User: The target is the mRNA interferase RelE/StbE from Bacillota.

Target sequence: MKKTHKIIIEKKAAKFLASQPPEQQKRLARAISQLPEGNVIPLKGYKSLYRLRVGDYRIIFTIKENELLILVLSIGNRGDVYKKL

Starting nanobody, numbered sequentially along the chain: QVQLQESGGGLVQAGGSLRLSCAVSGITFRNYDFYWYRQAPGKQRELVAIILIDGVELYADSAKGRFTISRDNTKNTVYLQMDNLKPEDTAVYYCNAVDDKNDYWGQGTQVTVSS

Backbone model:
Amino acid sequence: MKKTHKIIIEKKAAKFLASQPPEQQKRLARAISQLPEGNVIPLKGYKSLYRLRVGDYRIIFTIKENELLILVLSIGNRGDVYKKL
Amino acid sequence: QVQLQESGGGLVQAGGSLRLSCAVSGITFRNYDFYWYRQAPGKQRELVAIILIDGVELYADSAKGRFTISRDNTKNTVYLQMDNLKPEDTAVYYCNAVDDKNDYWGQGTQVTVSS
Repeated sequence: MKKTHKIIIEKKAAKFLASQPPEQQKRLARAISQLPEGNVIPLKGYKSLYRLRVGDYRIIFTIKENELLILVLSIGNRGDVYKKL
Repeated sequence: QVQLQESGGGLVQAGGSLRLSCAVSGITFRNYDFYWYRQAPGKQRELVAIILIDGVELYADSAKGRFTISRDNTKNTVYLQMDNLKPEDTAVYYCNAVDDKNDYWGQGTQVTVSS
């Protein structure tokens, strides 16, 4: 049986998500719901950060293994998502 | 005609609980993702929680561990159970239905948490 991580969207990421057109909100929410699965890589230069790619979007998240928790820290377009880390 | 009608708000003391409901008509309920948002006076509207078509729940950090979103496809109703309420939870709470094309909103229900 797979353990399901609880997914929490931090304030900045939630604000970005809410600002997107409905089609993209649905696409992003679905992709987030499937974390840690998807087009995911470790973020270079950071020990505990990962990047999920969804089309032109990038989603930065971290995993807290002891709590079975995923924190979505930032959502943005490719270059912009790194400016607020 | 699409209608989202929130109810269940009111005045509650800090530490208390409320359950909000969003009754939905005019759409095929099971085909929509649902969001709860809130907006306090003078602040921007902010996400509280999301429930997807398949029942998967996503939460904003402010709701972590205190709020629970749910849906009942037989009653065409979305719920937000709010526990351990704090004065900063005071806001108008809005139900929002989203599919690939559409973005429908309710009128909101007032939640007031007194200290």

Model: Every structure and binding outcome here comes from computational prediction, not from measurement.

User: The binder's Val98, in CDR3, rests against Pro22 in a target helix. Can you tell me whether V98F improves or worsens predicted binding?

Model: It worsens it greatly, and the mutant has no reliably predicted pose. A rigid aromatic ring may be too bulky for this spot. Val98 stays.

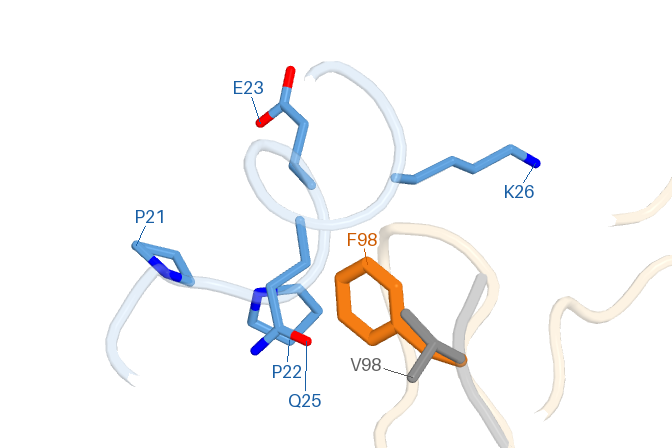
V98F overlaid on the starting pose, with the old side chain gray, the new one orange, and target residues including Pro22, Gln25 and Lys26 blue. In every panel, a dashed line is a polar contact in that particular model; only those that persist from model to model count as bonds in the text.

User: The binder's Leu58, in CDR2, touches the target's Ile7, Ile9, Ala29, Ile32 and Ser33. Does the L58F mutant show enhanced affinity over the starting design?

Model: No, predicted affinity is diminished, and the binding pose is uncertain. Leucine fills a largely hydrophobic groove between a target strand and helix, where a ring probably fits poorly. Leu58 stays.

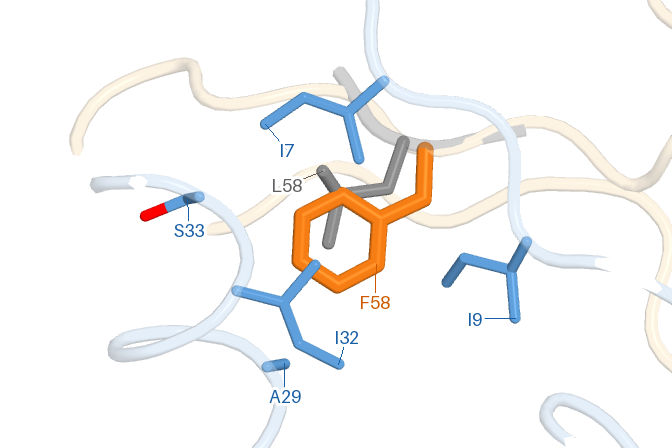
L58F overlaid on the starting pose, near the target's Ile7, Ile9, Ala29, Ile32 and Ser33.

User: Back at the binder's Val98, which contacts the target's Pro22, what's the binding verdict on V98L?

Model: Favorable: much stronger predicted binding. Leu98 keeps the target's Pro22 and also reaches its Gln25, although the binder's Asp103 loses its hold on Pro22. The extra carbon seems to let the side chain cover more of the helix without the bulk of a ring. This is now the best design so far.

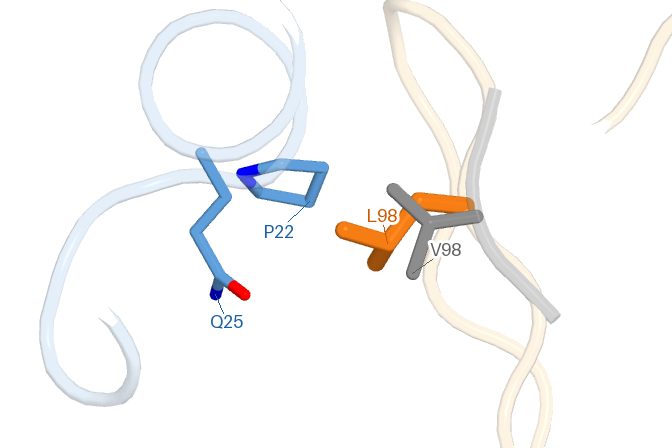
V98L with the target's Pro22 and Gln25.

User: The binder's Gly55, in CDR2, makes no consistent contact with the target. G55S: keep or toss, binding-wise?

Model: Either, since predicted binding is about the same. Serine makes no lasting contact either, so its hydroxyl apparently has nothing on the target to engage. Gly55 stays.

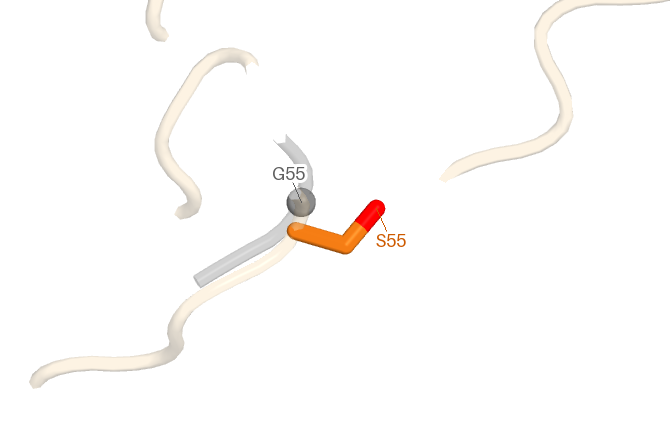
G55S, with no target residue close enough to be drawn.

User: The binder's Asp33, in CDR1, only grazes the target's Lys26. Real talk, is D33N bad news for binding?

Model: Yes, predicted binding suffers badly. Asn33 has no stable target contact, and the binder's Leu52 loses the target's Arg30. Asparagine is about the size of aspartate but neutral, which suggests that the negative charge matters near the positive Lys26 and Arg30, even with little direct contact. Asp33 stays.

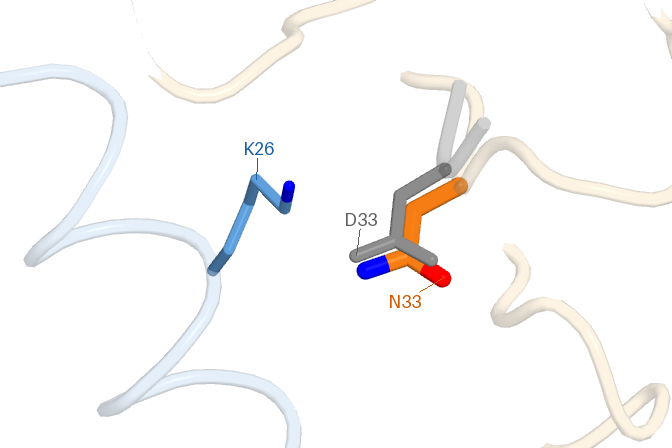
D33N with the target's Lys26.

User: The binder's Asp99, in CDR3, brushes the target's Pro22 and Glu23. Can you tell me whether binding gets worse or better with D99S?

Model: Most likely neither, according to the prediction. Ser99 skims those same target residues plus Lys26, and the binder's Asp103 regains contact with Pro22. This peripheral position doesn't appear to need a charge. Asp99 is retained.

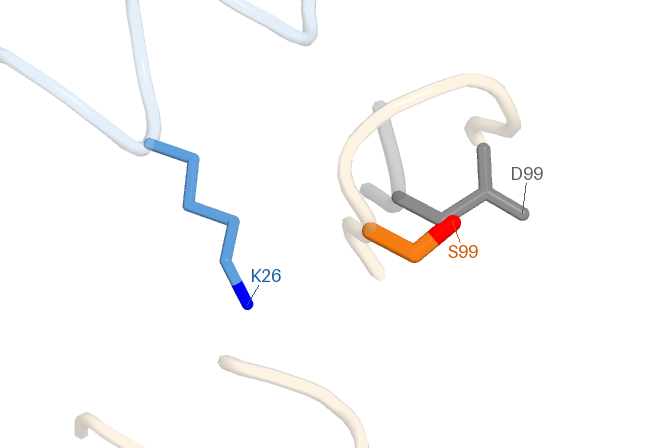
D99S with the target's Lys26.

User: For that same Asp99, lightly touching the target's Pro22 and Glu23, does D99L improve or worsen binding?

Model: It worsens it in the prediction. Leu99 only grazes the target's Lys26, and the binder's neighboring Asp100 loses its salt bridge to that lysine. Since serine is tolerated, the likely problem is a larger, greasy side chain unsettling the loop, rather than the missing charge. Asp99 stays.

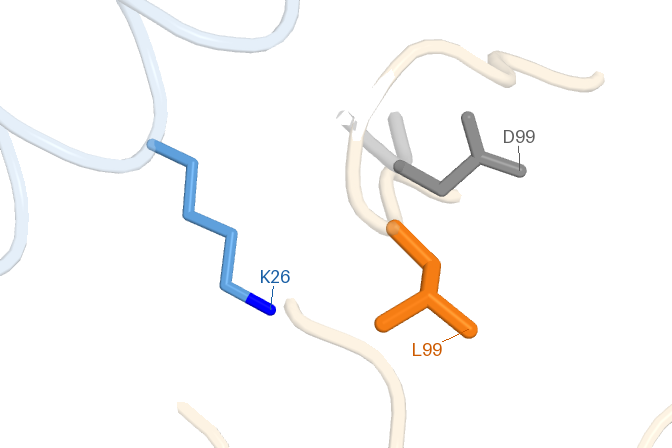
D99L with the target's Lys26.

User: Returning to the binder's Asp33, at the fringe of the target's Lys26, does D33R show enhanced affinity over the best design so far?

Model: No, predicted affinity is sharply diminished, and no dependable pose emerges. Arginine puts a long, positive side chain near the target's Lys26 and Arg30, so repulsion is plausible. Together with asparagine, this points to a need for negative charge. Asp33 stays.

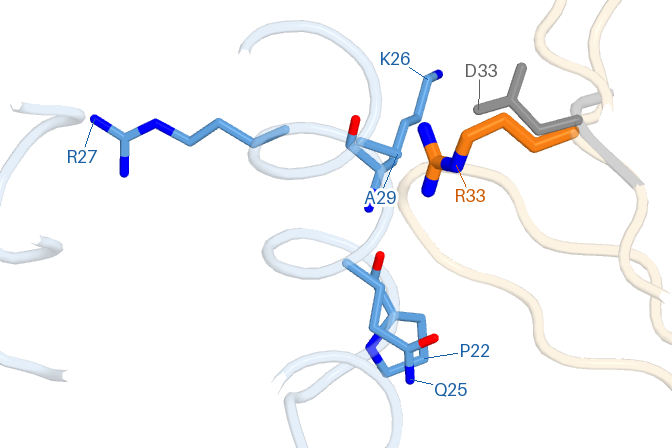
D33R overlaid on the earlier design's pose, near the target's Pro22, Gln25, Lys26, Arg27 and Ala29.

User: With Leu98 in place, the binder's Leu58 still touches the target's Ile7, Ile9, Ala29, Ile32 and Ser33. What's the binding verdict on L58F in this background?

Model: Unfavorable: much weaker predicted binding, again without a trustworthy pose. The gain in CDR3 doesn't rescue phenylalanine, which supports the idea that the groove itself has no room for the ring. Leu58 stays.

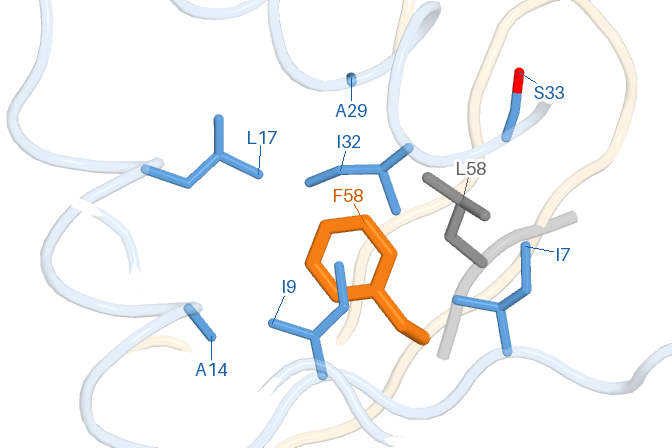
L58F with the target's Ile7, Ile9, Ala14, Leu17, Ala29, Ile32 and Ser33.

User: The binder's Leu52, in CDR2, lies against the target's Arg30 and Ser33. L52Y: keep or toss?

Model: Toss; predicted binding worsens. Tyr52 hydrogen-bonds to the backbone of the target's Ala29 and touches Ala29 and Ser33, but gives up Arg30. Meanwhile, the binder's Leu58 loses the target's Ala29, Ile32 and Ser33. The ring seems to pry its neighbor off the helix, costing more than the hydrogen bond returns.

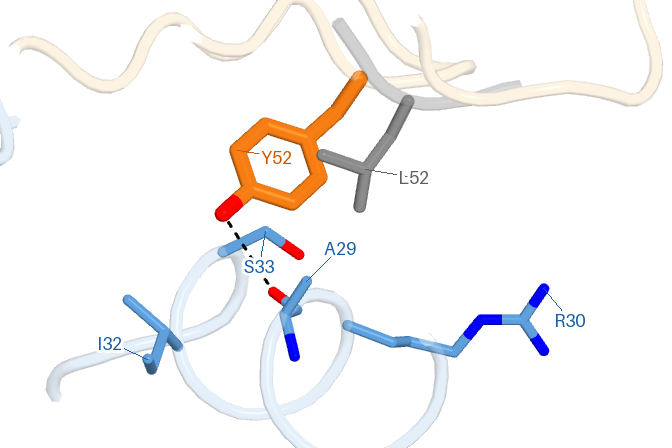
L52Y with the target's Ala29, Arg30, Ile32 and Ser33.

User: The binder's Leu98 covers the target's Pro22 and Gln25. Real talk, is L98S bad news for binding?

Model: Yes, predicted binding suffers severely, and the mutant can't be placed on the target with confidence. Serine is probably too short and polar to replace leucine's hydrophobic contact with the proline ring. Leu98 stays.

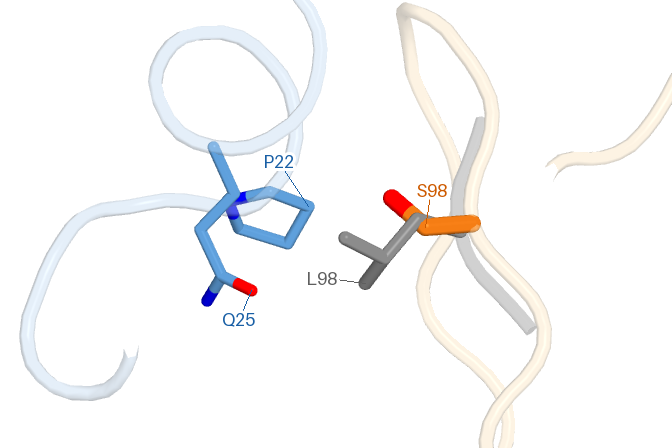
L98S with the target's Pro22 and Gln25.

User: The binder's Leu58 sits among the target's Ile7, Ile9, Ala29, Ile32 and Ser33. Does binding get worse or better with L58I?

Model: Better, the prediction says. Ile58 keeps all those contacts except Ala29. The binder's Val56 gains the target's Lys3, and the binder's Asp61 is no longer close to the target's like-charged Glu10.

Isoleucine is the same size as leucine but branches nearer the backbone, which favors a strand shape. That may suit this stretch, where the backbone of the binder's Tyr59 hydrogen-bonds with the target's Ile7 and Ile9. The mutant, carrying V98L and L58I, becomes the best design so far.

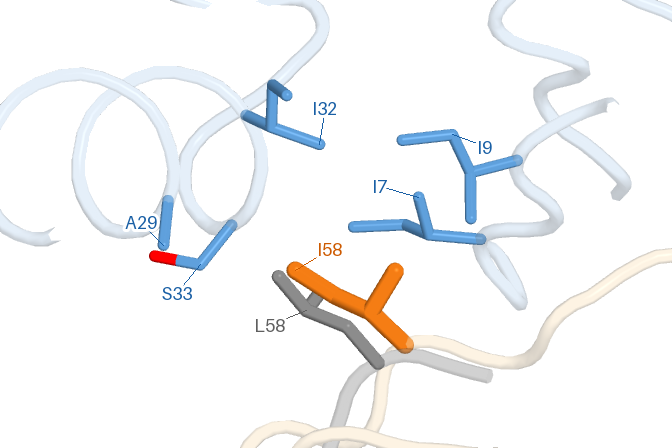
L58I with the target's Ile7, Ile9, Ala29, Ile32 and Ser33.

User: The binder's Leu98 now contacts the target's Pro22, Gln25 and Lys26. Can you tell me whether the reversal L98V improves or worsens binding?

Model: It worsens predicted binding by a wide margin. Val98 reaches only Pro22. The binder's Leu52 picks up the target's Ala29, while its Val56 loses the target's Lys3. Leucine's extra reach appears to matter just as it did before Ile58 arrived, so Leu98 stays.

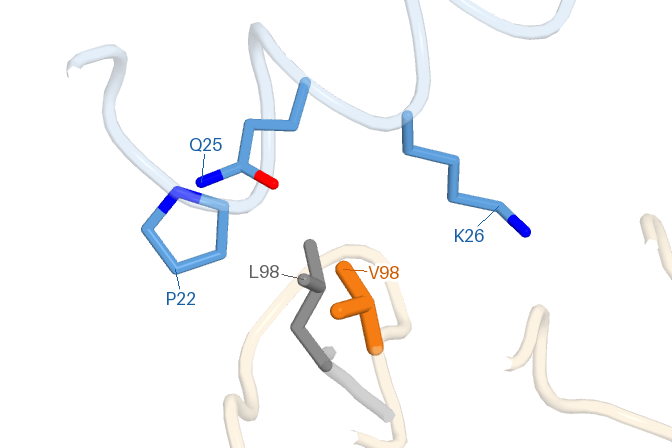
L98V with the target's Pro22, Gln25 and Lys26.

User: The binder's Asp103, in CDR3, has only a glancing contact with the target's Pro22. Does D103W show enhanced affinity over the best design so far?

Model: Yes, predicted affinity is enhanced. Trp103 lies against the target's Pro22 and Gln25. That glutamine also gains a contact with the binder's Tyr35 and a hydrogen bond with its Tyr37.

Aromatic rings stack well on proline, and tryptophan may also help hold Gln25 against the tyrosines. This apparently outweighs a new like-charge approach between the binder's Asp100 and the target's Glu23. D103W joins the best design so far.

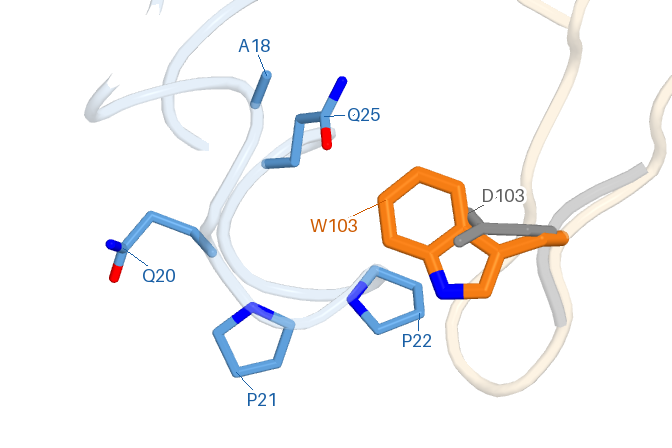
D103W with the target's Ala18, Gln20, Pro21, Pro22 and Gln25.

User: In this design, the binder's Asp33 forms a salt bridge with the target's Arg30. What's the binding verdict on D33E?

Model: Indifferent: no real change is predicted. Glu33 keeps the salt bridge. Both acids serve where asparagine and arginine fare badly, so charge seems to count for more than exact length. Asp33 is retained.

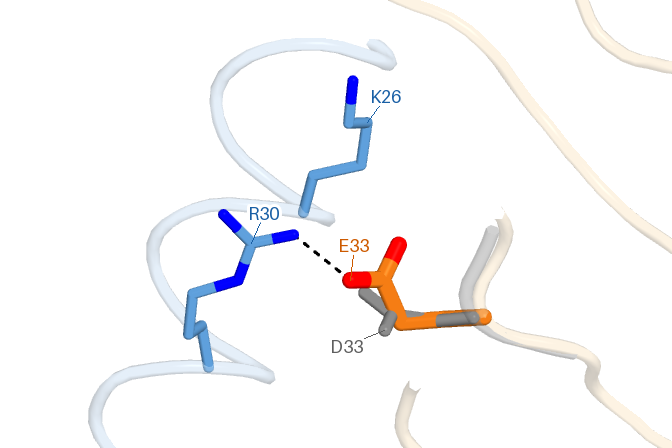
D33E with the target's Lys26 and Arg30.

User: The binder's Leu98 still meets the target's Pro22, Gln25 and Lys26, now with Trp103 nearby. L98Y: keep or toss?

Model: Toss; predicted binding worsens greatly. Tyr98 touches the target's Pro22, Glu23 and Lys26, but not Gln25. The binder's Tyr35 also loses Gln25, its Gln44 loses a hydrogen bond to the target's Lys15, and its Leu47 leaves the target's Ala14.

The binder's Tyr59 and Asp61 gain contacts with the target's Ile8 and Glu10, respectively. Such distant changes suggest that the ring tilts the whole nanobody, consistent with phenylalanine's poor showing here.

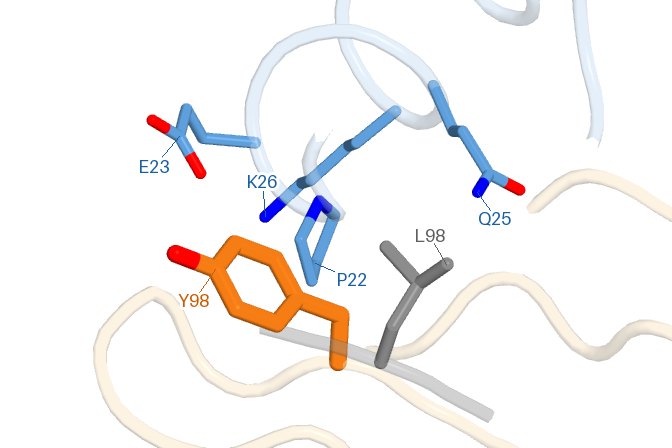
L98Y with the target's Pro22, Glu23, Gln25 and Lys26.

User: The binder's Asn31, in CDR1, just skims the target's Arg30. Real talk, is N31W bad news for binding?

Model: No, it's neutral news in the prediction. Trp31 likewise only skims Arg30. A large ring apparently adds little when it has no target surface to settle against. Asn31 stays.

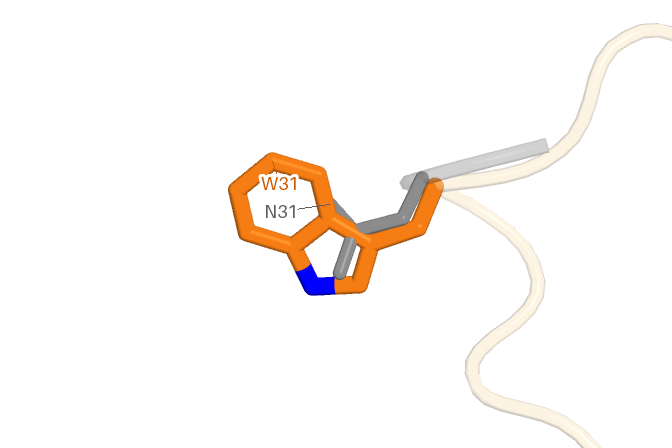
N31W, with no target residue close enough to be drawn.

User: The binder's Lys101, in CDR3, is in faint contact with the target's Pro22. Does binding get worse or better with K101M?

Model: Most likely neither, as predicted binding is comparable. Met101 has the same marginal contact, so this side chain probably lies mostly in solvent, where its charge matters little to the interface. Lys101 stays.

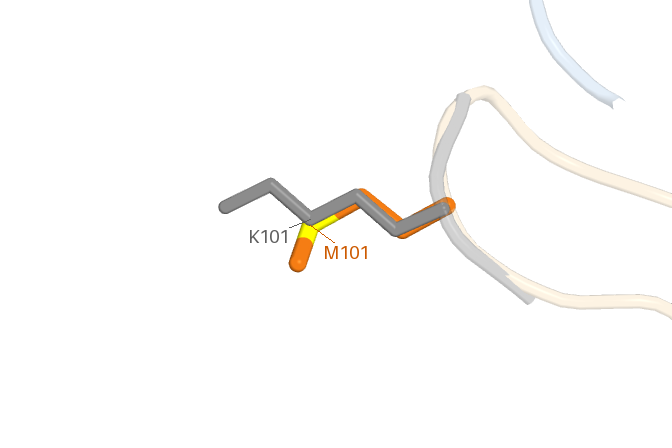
K101M, with no target residue close enough to be drawn.

User: Which design is best overall?

Model: The one carrying the mutations L58I, V98L and D103W. It is predicted to bind far better than the starting nanobody, with a confidently modelled interface.

Final sequence: QVQLQESGGGLVQAGGSLRLSCAVSGITFRNYDFYWYRQAPGKQRELVAIILIDGVEIYADSAKGRFTISRDNTKNTVYLQMDNLKPEDTAVYYCNALDDKNWYWGQGTQVTVSS

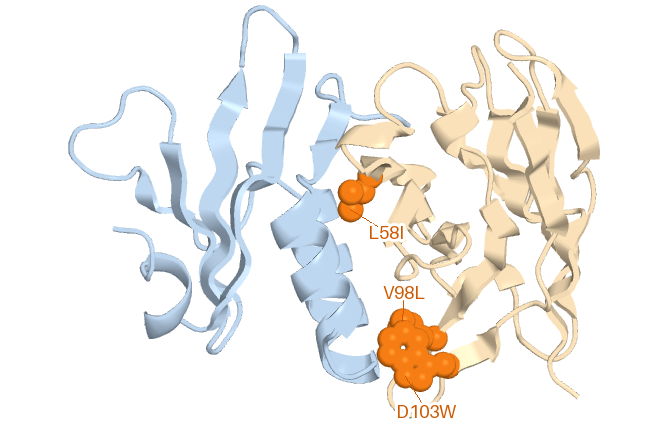
The whole final complex, with the target pale blue, the binder pale orange, and the side chains that differ from the start as orange spheres.

User: What does this target want from a binder?

Model: The predictions favor well-fitted hydrophobic side chains at two sites. At the target's Pro22 and Gln25, they favor leucine at binder position 98 and tryptophan at 103, supported by the binder's Tyr35 and Tyr37. In the groove formed by the target's Ile7, Ile9, Ile32 and Ser33, they favor isoleucine at binder position 58, with leucine nearby at 52.

They also favor an acid, aspartate or glutamate, at binder position 33, facing the target's Arg30. The modelled interface further includes a salt bridge from the binder's Asp100 to the target's Lys26, and backbone hydrogen bonds from the binder's Tyr59 and Asp61 to the target's strand, though no mutation tests those residues directly.

On the binder, the predictions argue against aromatic rings at 52, 58 and 98, shorter side chains at 98, a neutral or positive residue at 33, and leucine at 99. The mutations tried at 31, 55 and 101 make little predicted difference, so extra bulk or hydrophobicity seems worthwhile only where the target offers a surface that fits it.